Scientist: The target is a tautomerase cis-CaaD-like domain-containing protein from Pleosporales, possibly just one domain of it: MVFNVLEPALTRYISLREDLEGFLRDKYGQDHPNFDFEVEHDCDRWTFEAPEKVNDKDILRLIDELQAKGQPGQVAGY

The starting binder is an antibody Fv: VH: QVQLVESGPGRVKPSQTLSLTCTVSGDSISDELAIWNWIRQPAGKELEWIGRIFSDGLARYNPSLKSRVTISVDRSKNEFSLTLNSVTAADTAVYFCGRKYLTTDIDYWGQGTLVTVSS VL: AIQMTQSPSTLSASVGDRVTITCRASQDVNGFVAWYQQKPGKAPKLLIYDASSLQSGVPTRFSGSGSGTEFTLTISSLQPDDFASYYCQQTYQLPTFGRGTKVEIK

Backbone model:
């Protein structure tokens, strides 16, 4: 288990605990079905436990998805 | 340092396809923390965001253009491209490419290239 | 889409003037507002991101403020190099720009 801290520059783009928890569950839940991520918001930072250090690129992908949610008809272009 | 340069034809006939390439130097297109953008500006009008792409090919498009636009990345050439189908005179604009790094906004812009849609 | 309403459209000012440009979002954008400067025939230049963060290399006479739906760009003492067009942008959702403010010599 690795302790993760998102810096304020990334944290401010993720407003809801549920969005970060959902991301972690989607990423790690299959291999760790009962894992407690212990998501907390402290001093303008998200903190959580995960099987590894979560890469900033994956956080940016989450932020991109959250921003697109507000646009009707927008679909991720894989 | 980081430089972006747009290239492509300056003139496109109505109903044809507009194709542009942005060549990146001083940075790698494969940088996983960078987001590569296309923006346009018709003469005397506001800037319009066209779309953006990550190095792995994940793209987002302006809903008003989504049916006609494709953005792609070529990691081997350190380039990304714009394709806009079925152009009309309303697509005449200066086209810019731009880099967004991490959560900052677009910090490096190309000089822009004018594309005129006319017969 | 989130509309950014920018005012004034044109502003006449003299060197040394304090200039204030406003931008109103059609909904709360959580402070995700950028400001760009653009000179004729040139690409935009990023001045301010996250409503109030000064981009590296931008003179300190530029400042940004605001929250919720109301945002301002201020030039504390206008310089000759500052006669340009200025654009706000929201990035809370997919990006949209204001229509711009042209700052002209009086």
């Amino acid at each position: 288990m690795v302790f993760n801290v998102l810096e304020p520059a990334l944290t401010r783009y993720i407003s809801l605990r549920e969005d970060l928890e959902g991301f972690l569950r989607d990423k790690y839940g299959q291999d760790h079905p009962n894992f407690d991520f212990e998501v907390e918001h402290d001093c303008d930072r998200w903190t959580f436990e995960a099987p590894e250090k979560v890469n900033d690129k994956d956080i940016l992908r989450l932020i991109d998805e959250l921003q697109a949610k507000g646009q009707p008809g927008q679909v991720a272009g894989y | 340092q980081v430089q972006l340069v747009e290239s492509g034809p300056g003139r496109v006939k109505p109903s044809q396809t507009l194709s542009l390439t942005c060549t990146v130097s001083g940075d790698s297109i494969s940088d996983e923390l960078a987001i590569w953008n296309w923006i346009r500006q018709p003469a005397g009008k506001e800037l319009e965001w066209i779309g953006r792409i990550f190095s792995d090919g994940l793209a987002r498009y302006n809903p008003s253009l989504k049916s006609r636009v494709t953005i792609s990345v070529d990691r081997s050439k350190n380039e990304f491209s714009l394709t806009l189908n079925s152009v009309t005179a309303a697509d005449t604009a200066v086209y810019f490419c731009g880099r967004k790094y991490l959560t900052t906004d677009i910090d490096y812009w190309g000089q822009g290239t004018l594309v005129t849609v006319s017969s | 889409a989130i509309q950014m309403t920018q005012s004034p459209s044109t502003l006449s000012a003299s060197v040394g003037d304090r200039v204030t440009i406003t931008c109103r979002a059609s909904q709360d954008v959580n402070g995700f507002v950028a400001w760009y400067q653009q000179k004729p025939g040139k690409a935009p230049k990023l001045l301010i991101y996250d409503a109030s963060s000064l981009q590296s290399g931008v003179p300190t006479r530029f400042s940004g403020s605001g929250s919720g739906t109301e945002f301002t760009l201020t030039i504390s003492s206008l310089q000759p190099d500052d006669f340009a067009s200025y654009y706000c942008q929201q990035t809370y959702q997919l990006p949209t720009f204001g229509r711009g403010t042209k700052v002209e010599i009086k």

Numbering runs sequentially along each chain. How does the design sit?

Colleague: It lies against the target's helices and neighboring loops. VH Glu32, Arg52, Asp56 and Arg60 form salt bridges along the target helix bearing Lys57, Arg61 and Asp64, where VH Leu33 and Phe54 also pack. VH Thr103, VL Phe32 and VL Asp50 gather around the target's Arg12 and Tyr13, while CDR-L3 meets its Gln67 to Gln71 stretch. All structures and binding effects here are computed, not measured.

Scientist: For the first trial, does VH Leu102→Ile improve, impair or maintain binding?

Colleague: It likely impairs it. In CDR-H3, leucine only grazes target Leu60, and isoleucine packs against it. But VH Thr103 loses its hydrogen bond and packing with target Tyr13, and VH Leu33 leaves target Asp56. Branching nearer the backbone may unsettle the loop, so the starting design stays.

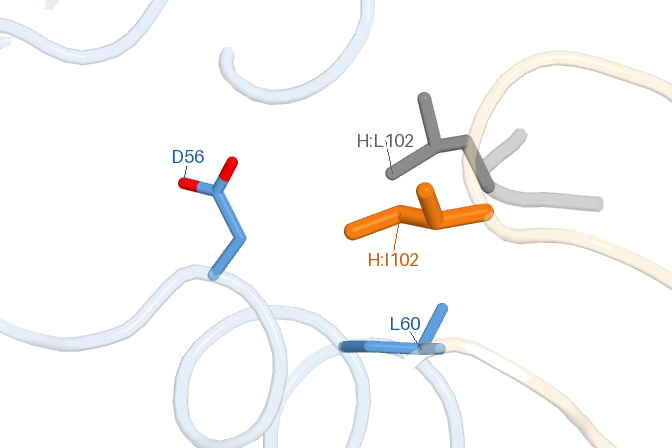
VH Leu102→Ile near target Asp56 and Leu60, with the old side chain gray, the new one orange and target residues blue. Each close-up shows one of several predicted models, with close polar atoms joined by dashes; the text goes by what most predictions agree on, which may be fewer bonds.

Scientist: Should VH Arg60→Asn bind worse than the starting design?

Colleague: Yes, far worse, by prediction. This CDR-H2 arginine forms a salt bridge with target Asp64 and packs on Ala68 and Gln74. With asparagine, the binder has no reliable placement. A short, neutral side chain presumably supplies neither the reach nor the charge, and arginine stays.

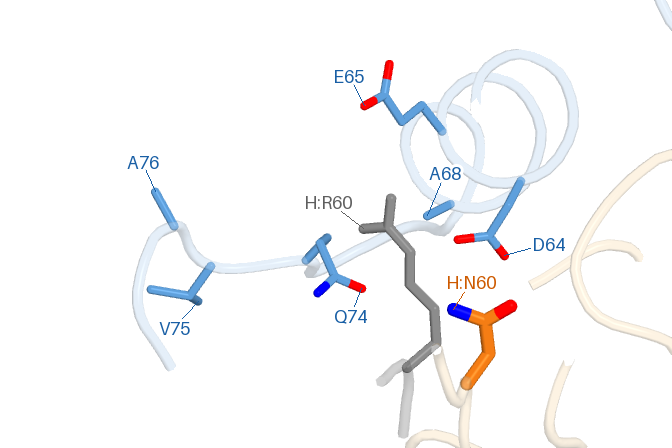
VH Arg60→Asn with target Asp64, Glu65, Ala68 and Gln74.

Scientist: How does VL Thr91→Asp alter the interaction?

Colleague: The predicted interaction is enhanced, making this the best design so far. Both residues hydrogen-bond to target Gln67 through their CDR-L3 backbone, and VL Asp50 loses its hydrogen bond to target Tyr13. These contacts don't explain the gain.

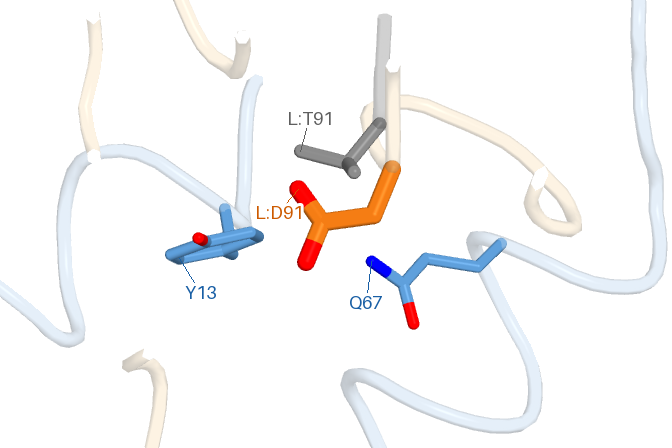
VL Thr91→Asp with target Tyr13 and Gln67.

Scientist: With VL Asp91 carried forward, does VL Leu94→Ile make the association less stable?

Colleague: Yes, it is expected to be much less stable. Leucine in CDR-L3 packs on target Ala68, whereas the isoleucine variant cannot be positioned with confidence. The two are equally large and similarly hydrophobic, so shape probably matters against this helix. Leucine remains.

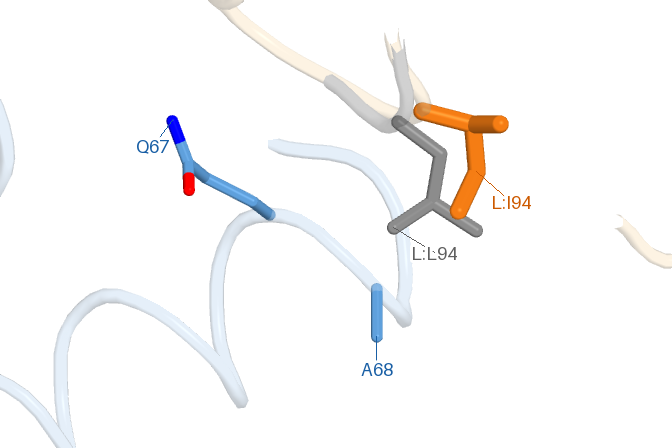
VL Leu94→Ile with target Gln67 and Ala68.

Scientist: What is your estimate for VH Arg60→Asp?

Colleague: It likely impairs binding severely and is set aside. Arginine's salt bridge to target Asp64 and packing on Ala68 give way to an uncertain binding arrangement. Aspartate would bring negative charge toward an acidic patch, though asparagine's similar result suggests that losing arginine is damaging enough.

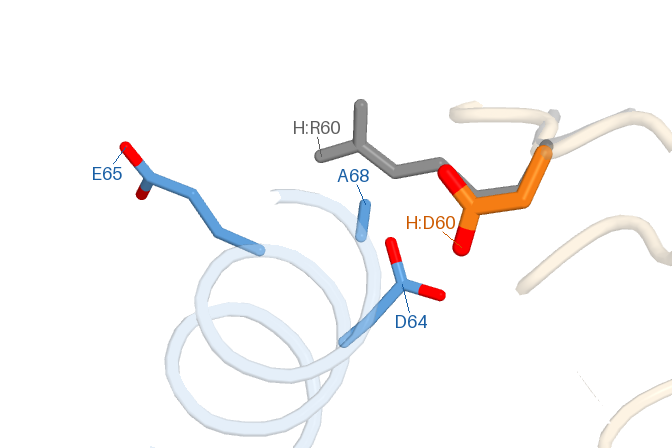
VH Arg60→Asp, laid onto the earlier design's pose, with target Asp64, Glu65 and Ala68.

Scientist: Should VL Tyr92→Gln bind worse than the best design so far?

Colleague: No, it should bind about the same. Either side chain at this CDR-L3 position merely brushes target Gln67, so there seems little to lose. VL Asp50 regains its hydrogen bond to target Tyr13 without evident benefit, and tyrosine is kept.

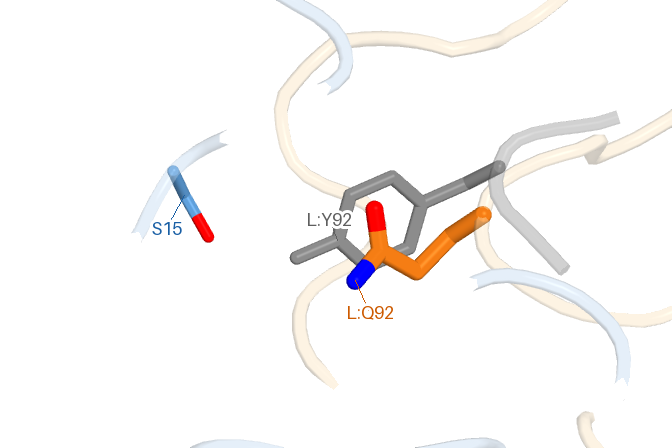
VL Tyr92→Gln near target Ser15.

Scientist: What does VH Leu58→His do to the interaction?

Colleague: It enhances it in the model and is carried forward. In the best design so far, this CDR-H2 leucine packs on target Arg61. Histidine keeps that packing and adds hydrogen bonds to Arg61 and Asp64. Its ring can both donate and accept hydrogen bonds, which plausibly suits this charged helix face better than plain hydrocarbon.

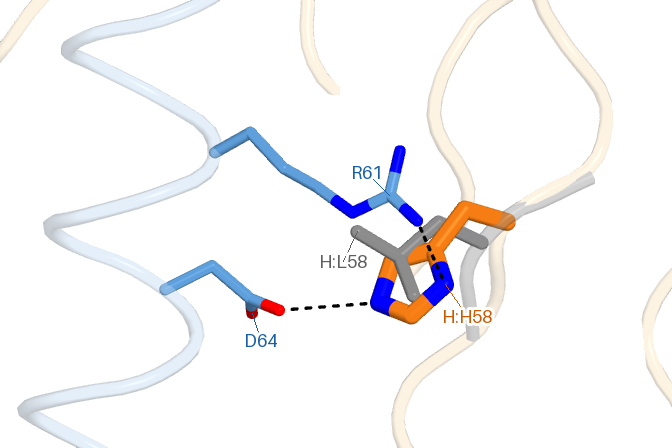
VH Leu58→His with target Arg61 and Asp64.

Scientist: Does VL Phe32→Ala destabilize the association?

Colleague: No, the predicted association becomes much more stable, and this is now the best design so far. The CDR-L1 phenylalanine packs on target Arg12 and Tyr13, while alanine keeps only Tyr13. Around it, however, VL Asn30 now packs on target Arg12, VL Asp91 packs on target Tyr13, and VL Tyr92 hydrogen-bonds to target Ser15.

VH Phe54 does leave target Leu60, and VL Gln93 loses a hydrogen bond to target Gly70's backbone. My inference is that removing the bulky ring lets the neighboring residues settle closer, outweighing those losses.

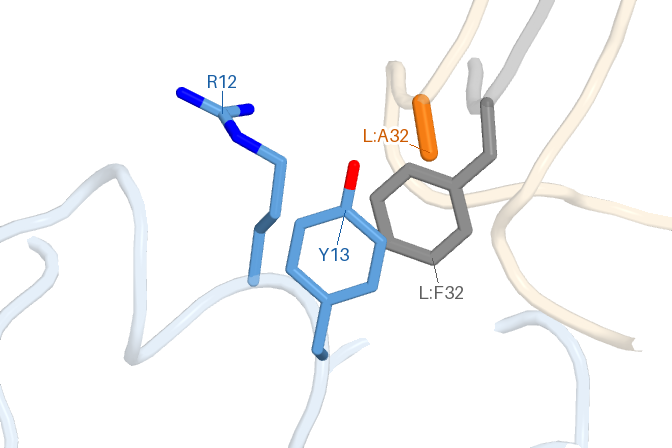
VL Phe32→Ala with target Arg12 and Tyr13.

Scientist: On that design, would VL Tyr92→Met improve, impair or maintain binding?

Colleague: It likely maintains it. Tyrosine now hydrogen-bonds to target Ser15 and the Pro72 backbone, and packs along Gln71 to Gly73. Methionine trades all that for packing on target Tyr13. The new contact may compensate, or the loop contacts may be worth little. Tyrosine stays.

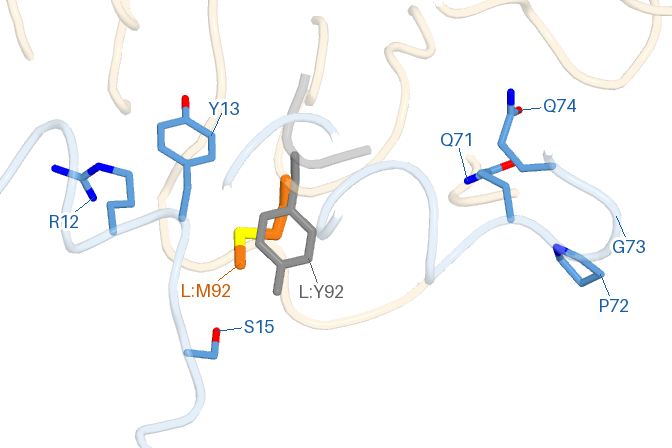
VL Tyr92→Met with target Tyr13, Ser15, Gln71, Pro72 and Gly73.

Scientist: Should the VL Asp28→Val variant bind worse?

Colleague: No, the prediction is about level, so aspartate remains. In CDR-L1 it rests on target Gly73 and Gln74, and valine keeps just Gly73. Aspartate has no salt bridge to the target here, which may be why its charge is dispensable.

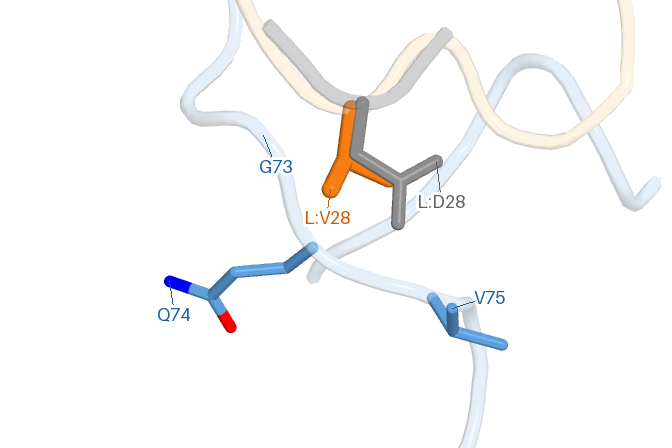
VL Asp28→Val with target Gly73, Gln74 and Val75.

Scientist: How does the VH Arg60→Ile substitution change the interaction?

Colleague: The modelled interaction is diminished, so arginine is retained. By now it forms salt bridges with target Asp64 and Glu65. Isoleucine packs on Asp64 and Ala68 but cannot pair with either charge. VH Phe54 gains packing on target Leu60 and Arg61, and VH His58 switches its hydrogen bond from target Asp64 to Arg61. VH Thr103 and VL Tyr92 lose hydrogen bonds to target Ala9 and Ser15, respectively. Packing seems only a partial replacement for positive charge.

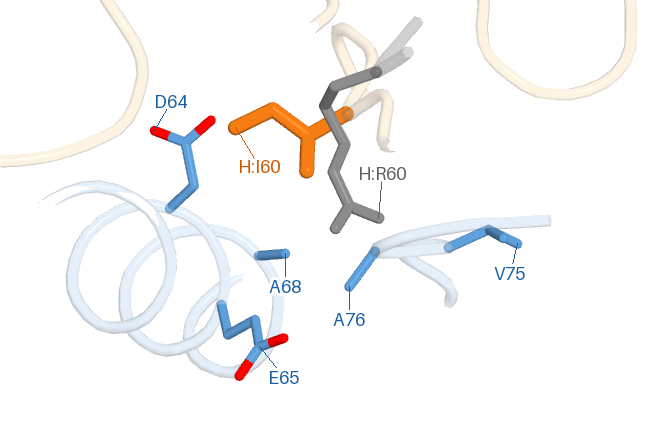
VH Arg60→Ile with target Asp64, Glu65 and Ala68.

Scientist: Is the association less stable with VL Asp28→Arg?

Colleague: No, computed stability is about the same, and the substitution is not kept. Arginine hardly reaches target Gly73 and gives up aspartate's packing on Gln74, while the VL Tyr92 backbone gains a hydrogen bond to target Gln71. Tolerating a charge reversal suggests that this position is electrostatically undemanding.

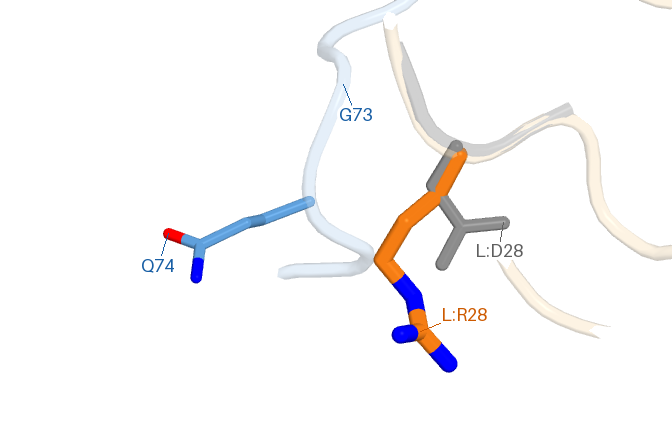
VL Asp28→Arg with target Gly73 and Gln74.

Scientist: How do you estimate VL Gln93→Arg affects binding?

Colleague: It likely maintains binding. The CDR-L3 glutamine packs on target Gly70 and hydrogen-bonds to the Gln71 backbone. Arginine lies against target Gln67 instead, and VL Asn30 loses its backbone hydrogen bond to target Arg12. The added charge finds no acidic partner on the target and brings no apparent advantage, so glutamine stays.

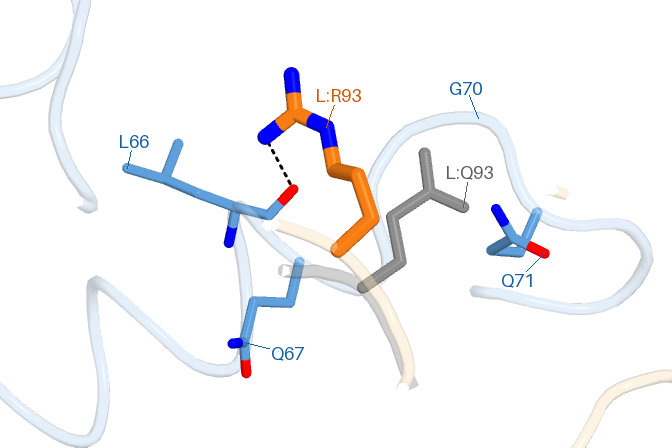
VL Gln93→Arg with target Gln67, Gly70 and Gln71.

Scientist: Should VH Phe54→Thr bind worse than the best design so far?

Colleague: Yes, it is predicted to bind worse and is dropped. The CDR-H2 phenylalanine packs on target Asp64, but threonine makes no lasting contact. Hydrogen bonds from VH His58 to target Asp64 and from VH Thr103 to target Ala9 disappear. VH Leu33 replaces VH Leu102 against target Leu60, and VL Leu94 gains a backbone hydrogen bond to target Gln67. A small polar residue may support the surrounding contacts poorly.

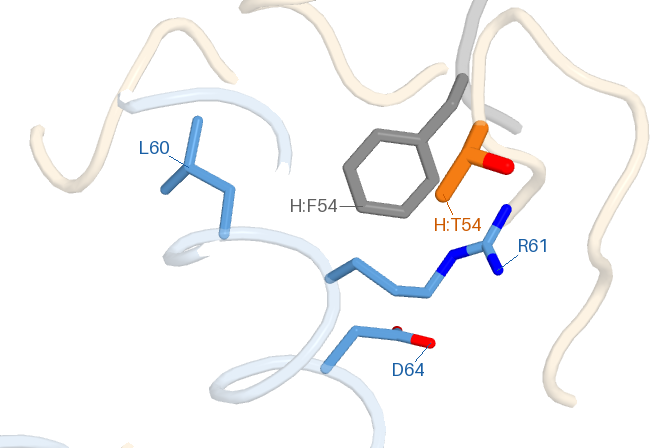
VH Phe54→Thr with target Leu60, Arg61 and Asp64.

Scientist: What effect does VL Asp28→Met have on the interaction?

Colleague: It leaves the predicted strength essentially unaltered. Methionine packs on target Gly73 and Gln74 just as aspartate does, though VL Asn30 loses its backbone hydrogen bond to target Arg12. This loop contact appears indifferent to side-chain chemistry, and aspartate is kept.

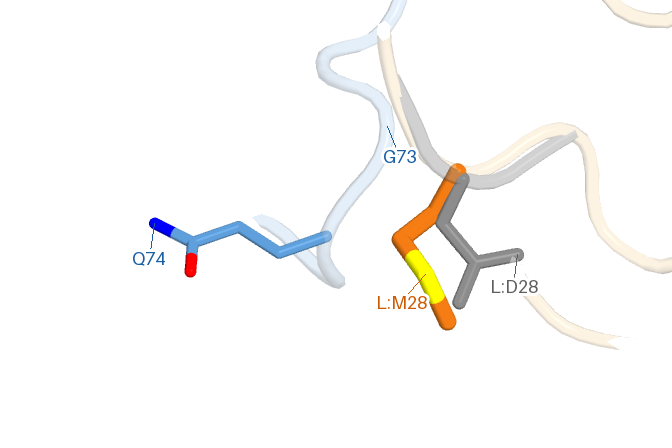
VL Asp28→Met with target Gly73 and Gln74.

Scientist: Does VH Phe54→Val make the association less stable?

Colleague: No, expected stability is about the same, and phenylalanine stays. Valine gives up the packing on target Asp64 and only skims Arg61, and VL Asn30 again loses its backbone hydrogen bond to target Arg12. So the ring appears unnecessary. Valine resembles threonine in shape but lacks the hydroxyl, and it preserves the bond from VH His58 to target Asp64. Nonpolar character may therefore matter more than size.

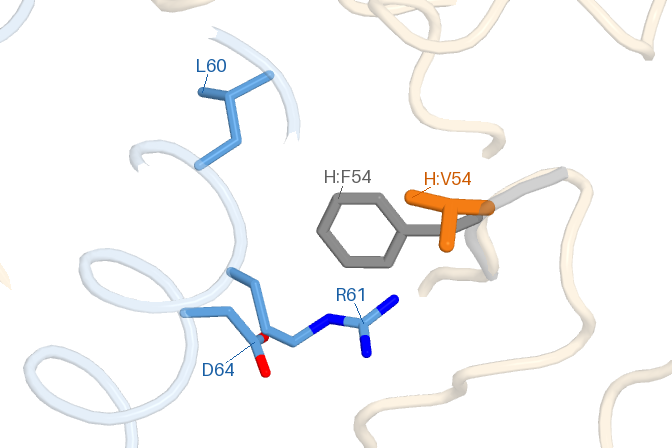
VH Phe54→Val with target Leu60, Arg61 and Asp64.

Scientist: Does VL Gln93→Ser improve, impair or maintain binding?

Colleague: It likely maintains it, so glutamine remains. The shorter serine exchanges contacts with target Gly70 and Gln71 for a hydrogen bond to the Gln67 backbone. VL Gln27 and Asp28 pick up hydrogen bonds to the backbone of target Pro72 and Gly73, respectively. This region seems to accept several comparable arrangements.

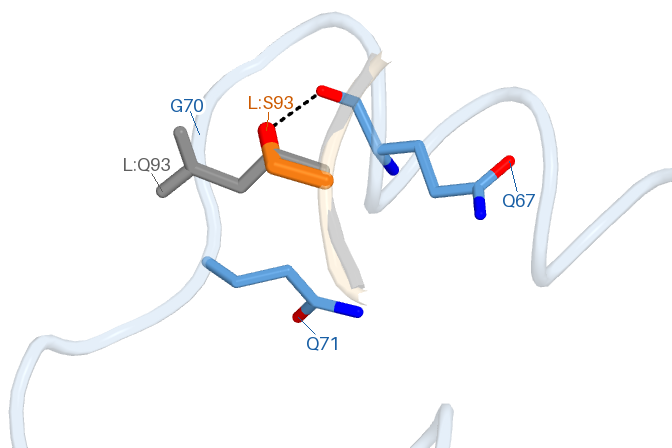
VL Gln93→Ser with target Gln67, Gly70 and Gln71.

Scientist: Which design comes out best overall?

Colleague: The one combining VL Thr91→Asp, VH Leu58→His and VL Phe32→Ala. It is predicted to bind far better than the start, with a confidently modelled interface: VH: QVQLVESGPGRVKPSQTLSLTCTVSGDSISDELAIWNWIRQPAGKELEWIGRIFSDGHARYNPSLKSRVTISVDRSKNEFSLTLNSVTAADTAVYFCGRKYLTTDIDYWGQGTLVTVSS VL: AIQMTQSPSTLSASVGDRVTITCRASQDVNGAVAWYQQKPGKAPKLLIYDASSLQSGVPTRFSGSGSGTEFTLTISSLQPDDFASYYCQQDYQLPTFGRGTKVEIK

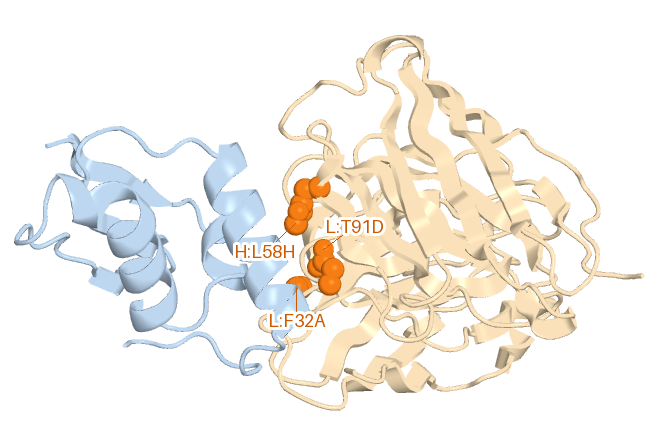
The whole final complex, with the target pale blue, the binder pale orange and side chains that differ from the start as orange spheres.

Scientist: What does this target want from a binder?

Colleague: Along the target's charged helix, the predictions favor a long, positive arginine at VH 60 facing Asp64 and Glu65, a hydrogen-bonding histidine at VH 58, and a nonpolar residue at VH 54. The salt bridges from VH Glu32, Arg52 and Asp56 persist, although no trial tests them.

Around target Tyr13, they favor a small alanine at VL 32 and aspartate at VL 91, which hydrogen-bonds to that tyrosine in the final model. Leucine is preferred at VH 102, against target Leu10 and Leu60, and at VL 94, against target Gln67 and Ala68. VL 28, 92 and 93, near the target's Gly70 to Gln74 loop, tolerate every replacement tried.

The predictions argue against replacing VH Arg60 with a neutral or acidic residue, swapping either of those leucines for isoleucine, putting threonine at VH 54, or restoring the bulky ring at VL 32.